Designing a nanobody against a Streptosporangiaceae DUF4304 domain-containing protein

This site asks a binder to satisfy several kinds of chemistry at once. A tryptophan and a nearby valine offer nonpolar surface, glutamates carry negative charge, and a stretch of backbone offers hydrogen bonds. Covering the nonpolar surface is generally favorable, but polar groups that lose their water need new partners.

The target is a DUF4304 domain-containing protein from Streptosporangiaceae, possibly a single domain of it: MGDDDFGHLKRLVSELGSMGLHARLVRNQSGRPYVRVINPKATSLSEHVMCRSEDYYWWSWGEPMHTTQDPAGAATKVARVLAAVGE

The starting nanobody (VHH) is: QVQLQESGGGLVQAGGSLRLSCAASGTTSSINYMGWYRQAPGKERELVAGISNSGFTNYADSVKSRFTISRDNAKNTVYLQMNSLKPEDTAVYYCAAKELGHAEPSYWGQGTQVTVSS

Modelled complex:
């Protein structure tokens, strides 16, 4: 179960990178992985994305974001928040 | 700029309740999430509970079922109802506000002490 979540986050990192965002897998204090995303063209803009229950990507504040079946669509939502595409 | 004003802390016996309030003022349009963190002496600051503008909530496992966060959107105020308090809940509680597109909270209150005696 946790391995599936990790794989979904790795696919998200790949999609974010293809859009020009800097994304890394990181572990929190309890060892759970998440994606840290930074807009390199506006480095004050960043977000964290989590994956739970293998079905959804989640914003760090506990709001479901997008199905893990569509990592490219998830990456697009992150890019809109960070304004990477519109800059 | 955003200012956060906490209130409602104090001394309470174990098993008791307190209600914390945090009012946000200033240029609050960019805030998408407000919540409470706590820090006990010698420990790292930890998330307690938070609520998004959309109403989604999250809680630390240690406070689930005992604490409830809520928001009055008209007043830009969040509340933390703390029931069944334990001595280990003793900490300084900080209100924090997060902007969309900024992974960490951008604004912090000054903190309010909560002390739970046995």
């Amino acid at each position: 179960m946790g391995d599936d979540d990790f794989g979904h986050l790795k696919r998200l990192v790949s999609e974010l990178g293809s859009m020009g965002l800097h994304a890394r897998l990181v572990r929190n204090q309890s060892g759970r992985p998440y994606v840290r995303v930074i807009n390199p063209k506006a480095t004050s803009l960043s977000e964290h994305v989590m994956c739970r229950s293998e079905d959804y990507y989640w914003w760090s504040w506990g709001e479901p974001m997008h199905t893990t079946q569509d990592p490219a669509g998830a990456a697009t939502k992150v890019a809109r928040v960070l304004a990477a595409v519109g800059e | 700029q955003v200012q956060l004003q906490e209130s409602g802390g104090g001394l309470v016996q174990a098993g008791g309740s307190l209600r914390l309030s945090c009012a946000a003022s200033g240029t609050t349009s960019s805030i998408n999430y407000m919540g409470w963190y706590r820090q006990a002496p010698g420990k790292e600051r930890e998330l307690v509970a938070g609520i998004s503008n959309s109403g989604f909530t999250n809680y630390a496992d240690s406070v689930k079922s005992r604490f409830t966060i809520s928001r009055d959107n008209a007043k830009n105020t969040v509340y933390l109802q703390m029931n069944s308090l334990k001595p280990e809940d003793t900490a300084v509680y900080y209100c924090a506000a997060k902007e969309l597109g900024h992974a960490e909270p951008s604004y912090w209150g000054q903190g309010t002490q909560v002390t739970v005696s046995s």

Residues are numbered sequentially along each chain, without an antibody numbering scheme. All structures and outcomes here come from computation, and none reflects a measured affinity.

In the starting model, binder residues G101, H102 and A103, in the CDR3 loop, pair their backbone with that of target S46. Binder Y33, K98 and L100 gather around target W61, and K98 also forms a salt bridge with target E47. Binder F56 rests against target E63 and P64, while binder E44, in the framework, hydrogen-bonds to target Q29.

1. Q: What happens with H to S at position 102, in CDR3?

A: The variant is predicted to bind far worse than the starting design. Binder H102 hydrogen-bonds to the backbone of target S44 and lies against target L45; with serine, no reliable binding pose emerges. Serine could still pair its backbone with target S46, so the loss probably reflects the reach and surface of the histidine ring.

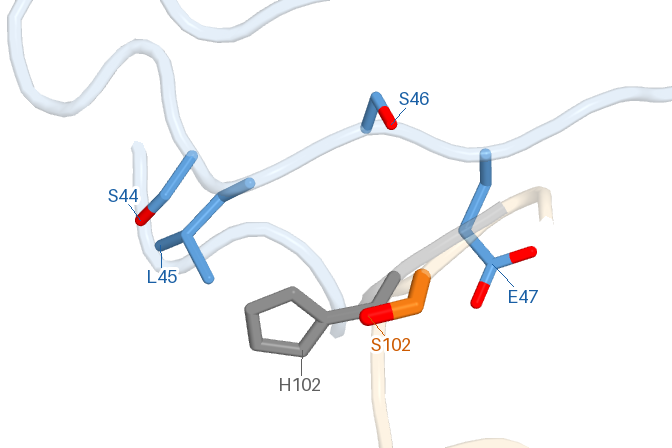
H to S at position 102 beside target S44, L45 and S46, with the old side chain gray, the new one orange and target residues blue. Each close-up shows one of several predicted models, with close polar atoms joined by dashes; the description keeps to bonds found in a majority of the models.

2. Q: How does the design fare with Y to D at position 33 in CDR1 and A to V at position 103 in CDR3?

A: It ranks far worse, so the starting design stays. Binder Y33 touches target W61, and binder A103 fits against target S46, E47 and H48, but the variant cannot be placed with confidence. A charge beside the tryptophan or a branched side chain crowding the backbone pairing could each be responsible.

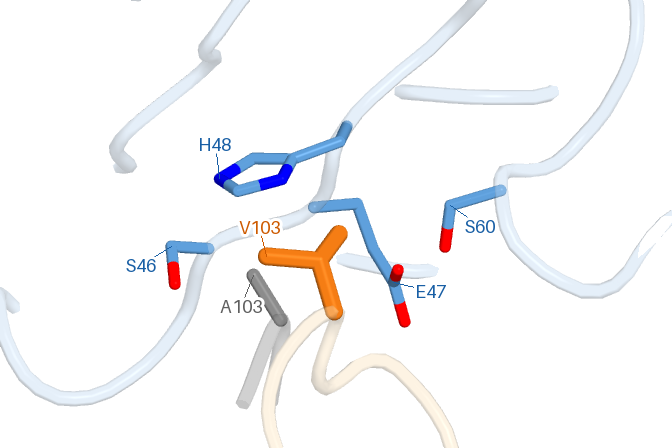
A to V at position 103, with target S46, E47 and H48.

3. Q: What does F to Y at position 56, in CDR2, do?

A: It is predicted to improve binding and is carried forward. Tyrosine keeps the contacts with target E63 and P64 and adds target G62. Nearby, binder N58 gains a hydrogen bond to the backbone of target S60. The added hydroxyl may settle the loop a little differently while the ring preserves its fit against the proline.

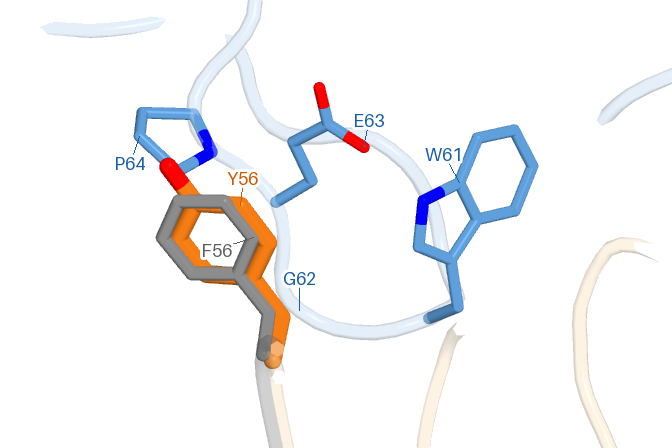
F to Y at position 56, with target G62, E63 and P64.

4. Q: What follows from Y to G at position 56 together with E to P at position 104, in CDR3?

A: The pair scores far below the best design so far. Glycine removes the ring that covers target G62, E63 and P64, and no dependable pose remains. Binder E104 only grazes target H48, but proline could distort the neighboring backbone pairing, so either edit may be at fault.

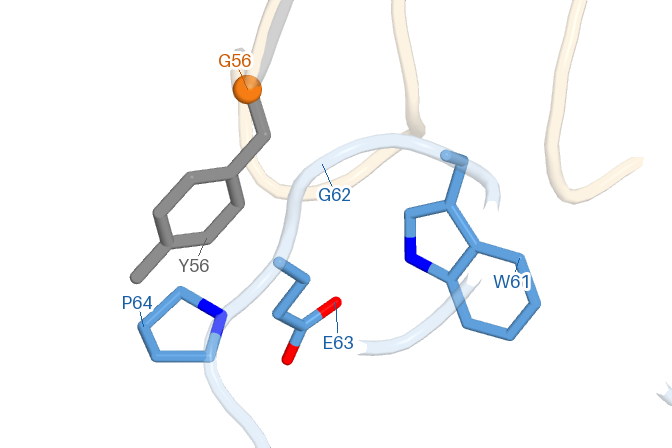
Y to G at position 56, near target G62, E63 and P64.

5. Q: How do S to D at position 52 and Y to W at position 56, both in CDR2, compare?

A: The modelled interface deteriorates sharply. Binder S52 sits against target W61, and binder Y56 against the target residues just beyond it; the new contacts are uncertain. Aspartate may be costly to bury beside the tryptophan, or the larger ring at position 56 may not fit.

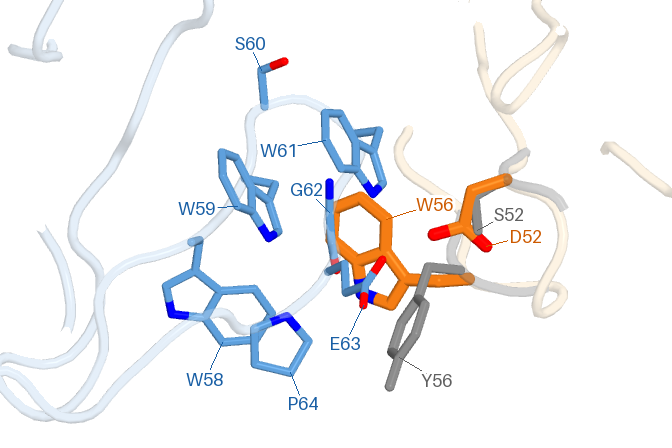
S to D at position 52 and Y to W at position 56, with target W58 through P64.

6. Q: What is the effect of Y to R at position 56 with L to Q at position 100, in CDR3?

A: Together they are predicted to impair binding severely, leaving no trustworthy pose. Binder L100 lies against target W61 and V81, nonpolar neighbors that probably suit glutamine less well. Arginine also replaces the aromatic face next to target P64 with a flexible, charged chain. The two effects cannot be separated.

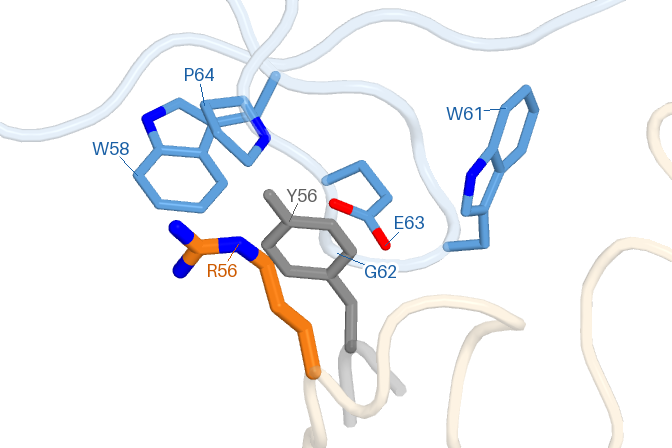
Y to R at position 56, with target W61, G62, E63 and P64.

7. Q: What comes of T to W at position 57, in CDR2, and H to T at position 102?

A: The design ranks far worse, and its placement becomes uncertain. Binder T57 only brushes target W61 and G62, and there may be no room for tryptophan. Threonine at position 102, like serine earlier, lacks the ring that meets target S44 and L45, which could be enough to explain the result.

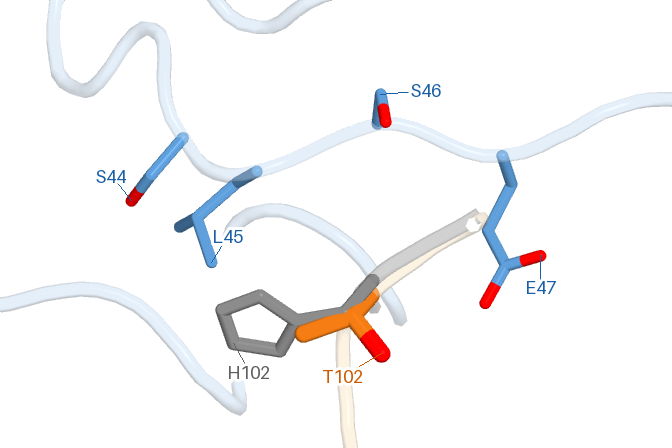
H to T at position 102, with target S44, L45 and S46.

8. Q: What happens with T to I at position 28 in CDR1 and S to R at position 54 in CDR2?

A: The variant scores above the best design so far, and both edits are kept. Binder S54 has no lasting target contact, whereas the longer, positive R54 forms a salt bridge with target E63. Position 28 makes no stable contact before or after. The charge pairing is a plausible explanation, although neither edit is tested alone.

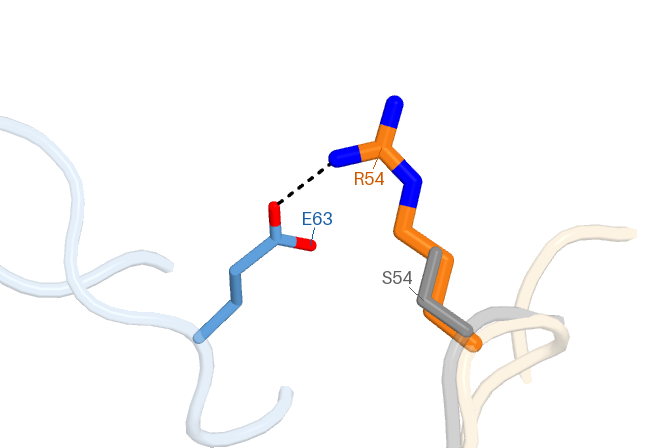
S to R at position 54, with target E63.

9. Q: How does the design respond to K to N at position 98 and L to A at position 100, both in CDR3?

A: It is predicted to bind far worse, with no well-defined pose. Asparagine cannot reproduce the salt bridge from binder K98 to target E47, and alanine offers much less surface to target W61 and V81. Either loss, or both, could account for the drop.

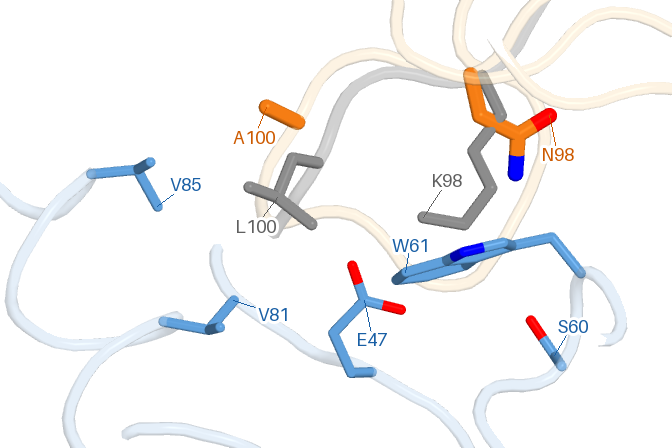
K to N at position 98 and L to A at position 100, with target E47, W61 and V81.

10. Q: What does Y to R at position 33 do?

A: This edit is predicted to impair binding greatly. Tyrosine rests on target W61, while the arginine variant has no reliable placement. Arginine can stack on tryptophan in other settings, but here its length, or its charge near binder K98, may be unsuitable.

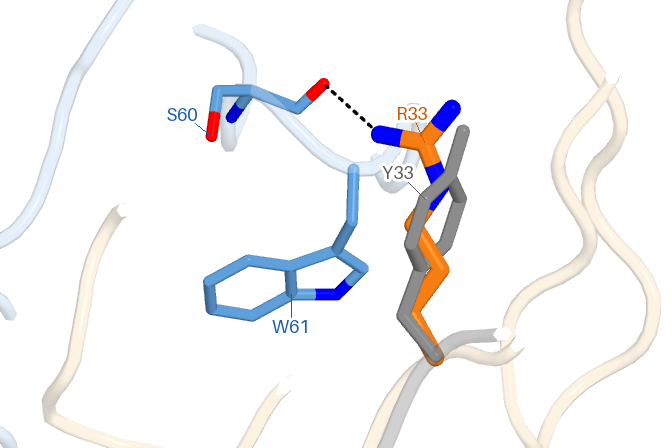
Y to R at position 33, with target S60 and W61.

11. Q: What about Y to T at position 33 combined with L to Y at position 100?

A: The combination scores far below the best design so far. Both original residues touch target W61, and the contacts of their replacements cannot be established. Threonine brings a hydroxyl close to the binder's backbone, while tyrosine may be too large for the space by target W61 and V81. Neither is isolated as the cause.

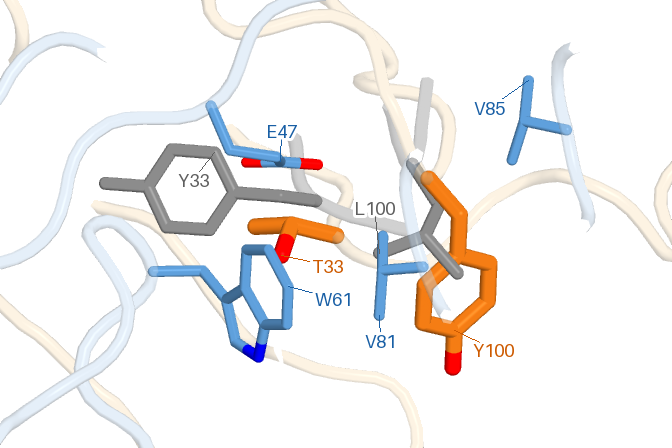
Y to T at position 33 and L to Y at position 100, with target W61, V81 and V85.

12. Q: What follows from G to L at position 101 and E to Q at position 104, both in CDR3?

A: The modelled interface deteriorates greatly, and no convincing pose survives. Binder G101 uses its backbone to hydrogen-bond with target S46 and E47. Leucine may clash there or disfavor a bend that glycine allows. Binder E104 has only a faint contact with target H48, though losing its charge could also matter.

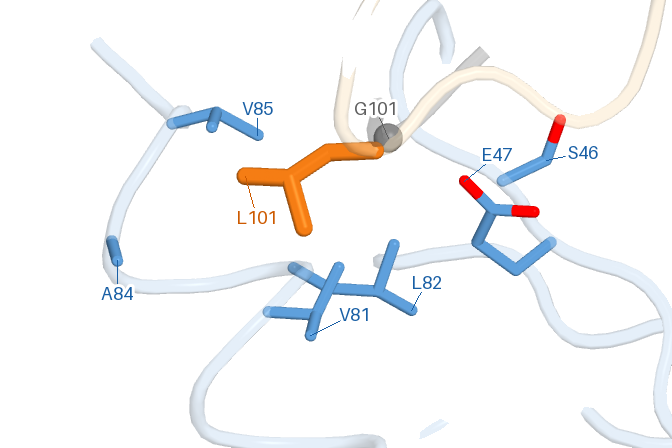
G to L at position 101, with target S46, E47, V81 and L82.

13. Q: How do Y to K at position 56 and E to I at position 99, in CDR3, fare?

A: They rank far worse, with the binder's placement unresolved. Binder E99 scarcely reaches target E47, whereas binder Y56 covers target G62, E63 and P64. Losing that ring is a reasonable suspect, but isoleucine might also disturb CDR3.

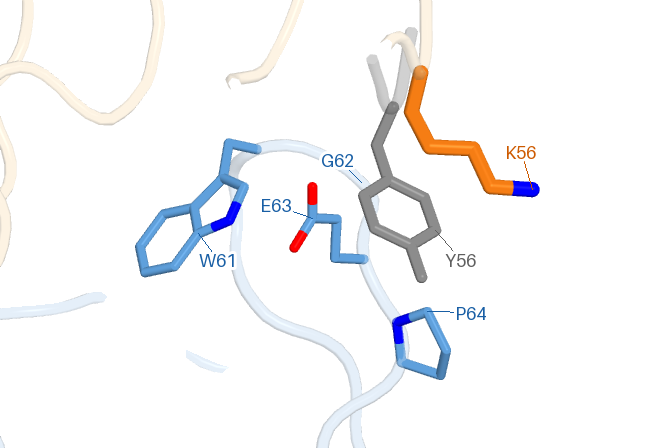
Y to K at position 56, with target G62, E63 and P64.

14. Q: What is the effect of L to V at position 100?

A: The variant is predicted to bind far worse. Valine touches target V85 in place of target W61 and V81, and binder N58 loses its hydrogen bond to the backbone of target S60. Both side chains are nonpolar, so leucine's length and shape appear to matter, perhaps even for how CDR2 is seated.

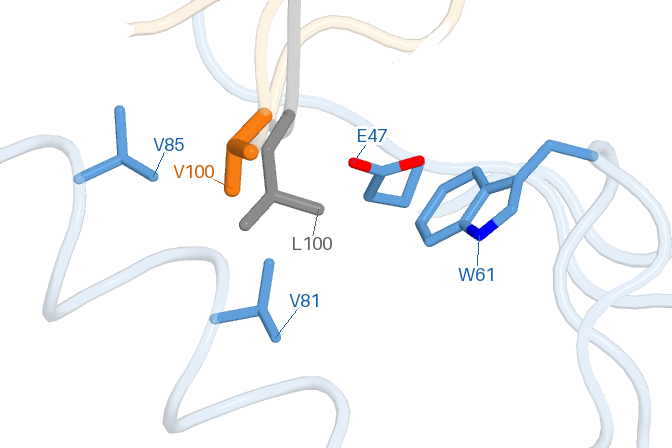
L to V at position 100, with target W61, V81 and V85.

15. Q: What happens with Y to V at position 33 and E to R at position 99?

A: The modelled interface improves, and both edits are carried forward. Valine keeps the contact with target W61, which binder N58 now touches too. Arginine, like the glutamate it replaces, only skims target E47. A compact nonpolar residue may let the binder close around the tryptophan, and the charge reversal may suit the acidic surroundings, but their shares are unknown.

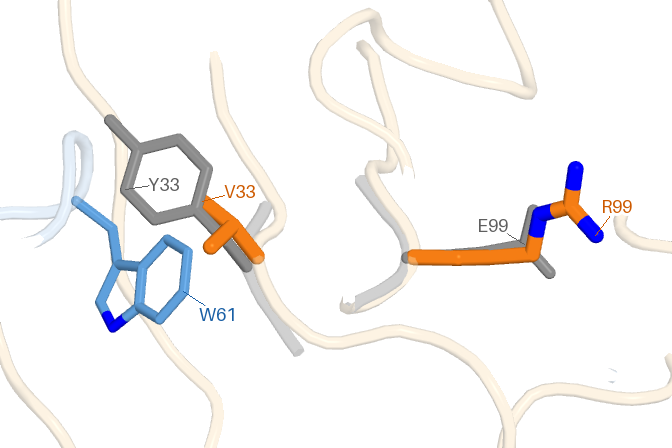
Y to V at position 33 and E to R at position 99, with target W61.

16. Q: What does N to H at position 32, in CDR1, do?

A: It ranks about level with the best design so far and is not kept. Asparagine hardly meets target W61, while histidine lies against it. The fuller contact brings no clear predicted gain, and the contacts do not explain why.

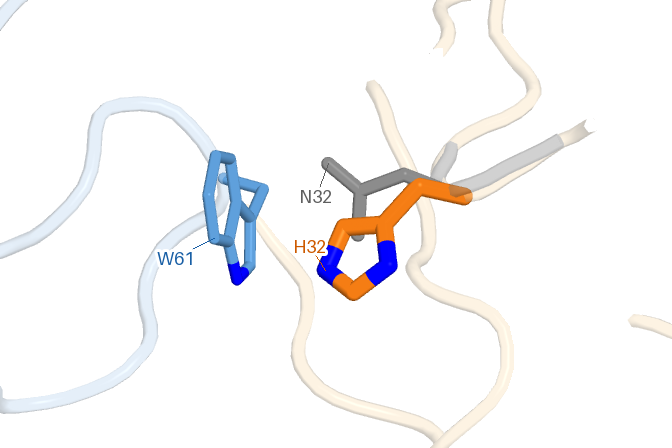
N to H at position 32, with target W61.

17. Q: What comes of S to R at position 52 with L to S at position 100?

A: The pair scores far below the best design so far and yields no dependable pose. Arginine may crowd target W61 where the small binder S52 fits. Serine at position 100 gives up the nonpolar bulk that meets target W61 and V81. Both could contribute.

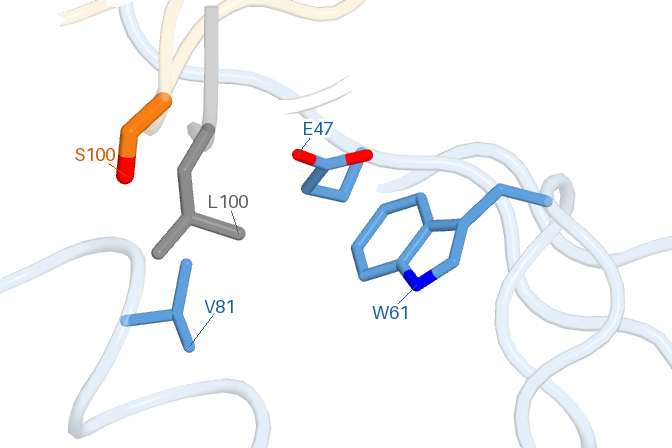
L to S at position 100, with target E47, W61 and V81.

The best design overall comes from trial 15. It carries T to I at position 28, Y to V at position 33, S to R at position 54, F to Y at position 56 and E to R at position 99. It ranks far better than the start, and its interface is predicted with moderate confidence.

Its sequence is: QVQLQESGGGLVQAGGSLRLSCAASGTISSINVMGWYRQAPGKERELVAGISNRGYTNYADSVKSRFTISRDNAKNTVYLQMNSLKPEDTAVYYCAAKRLGHAEPSYWGQGTQVTVSS

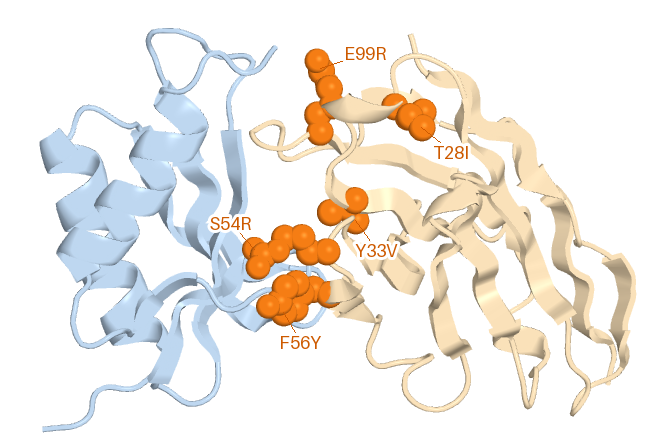
The whole final complex, with the target pale blue, the binder pale orange and side chains that differ from the start as orange spheres.

For this target, the predictions favor a binder that pairs its CDR3 backbone with target S46 and surrounds target W61. Binder G101, H102 and A103 supply the pairing, with small residues flanking a histidine that reaches target S44 and L45. Around the tryptophan, the favored binder has leucine at position 100, a small serine at 52, asparagine at 58 and an uncharged residue with nonpolar surface, such as valine, at 33. At binder position 56, tyrosine is preferred to phenylalanine against target G62, E63 and P64.

The favored model also matches charges: binder K98 with target E47, binder R54 with target E63, and binder framework D61 with target R32. Binder K64 lies near the like-charged target R52, a possible liability that no trial examines.

The clearest edits to avoid, each predicted to impair binding greatly on its own, are serine at binder position 102, valine at 100 and arginine at 33. Paired edits suggest, less firmly, avoiding larger residues at 101 and 103, charge at 52, loss of the lysine at 98, other replacements for leucine at 100, and glycine, tryptophan or a positive side chain at 56.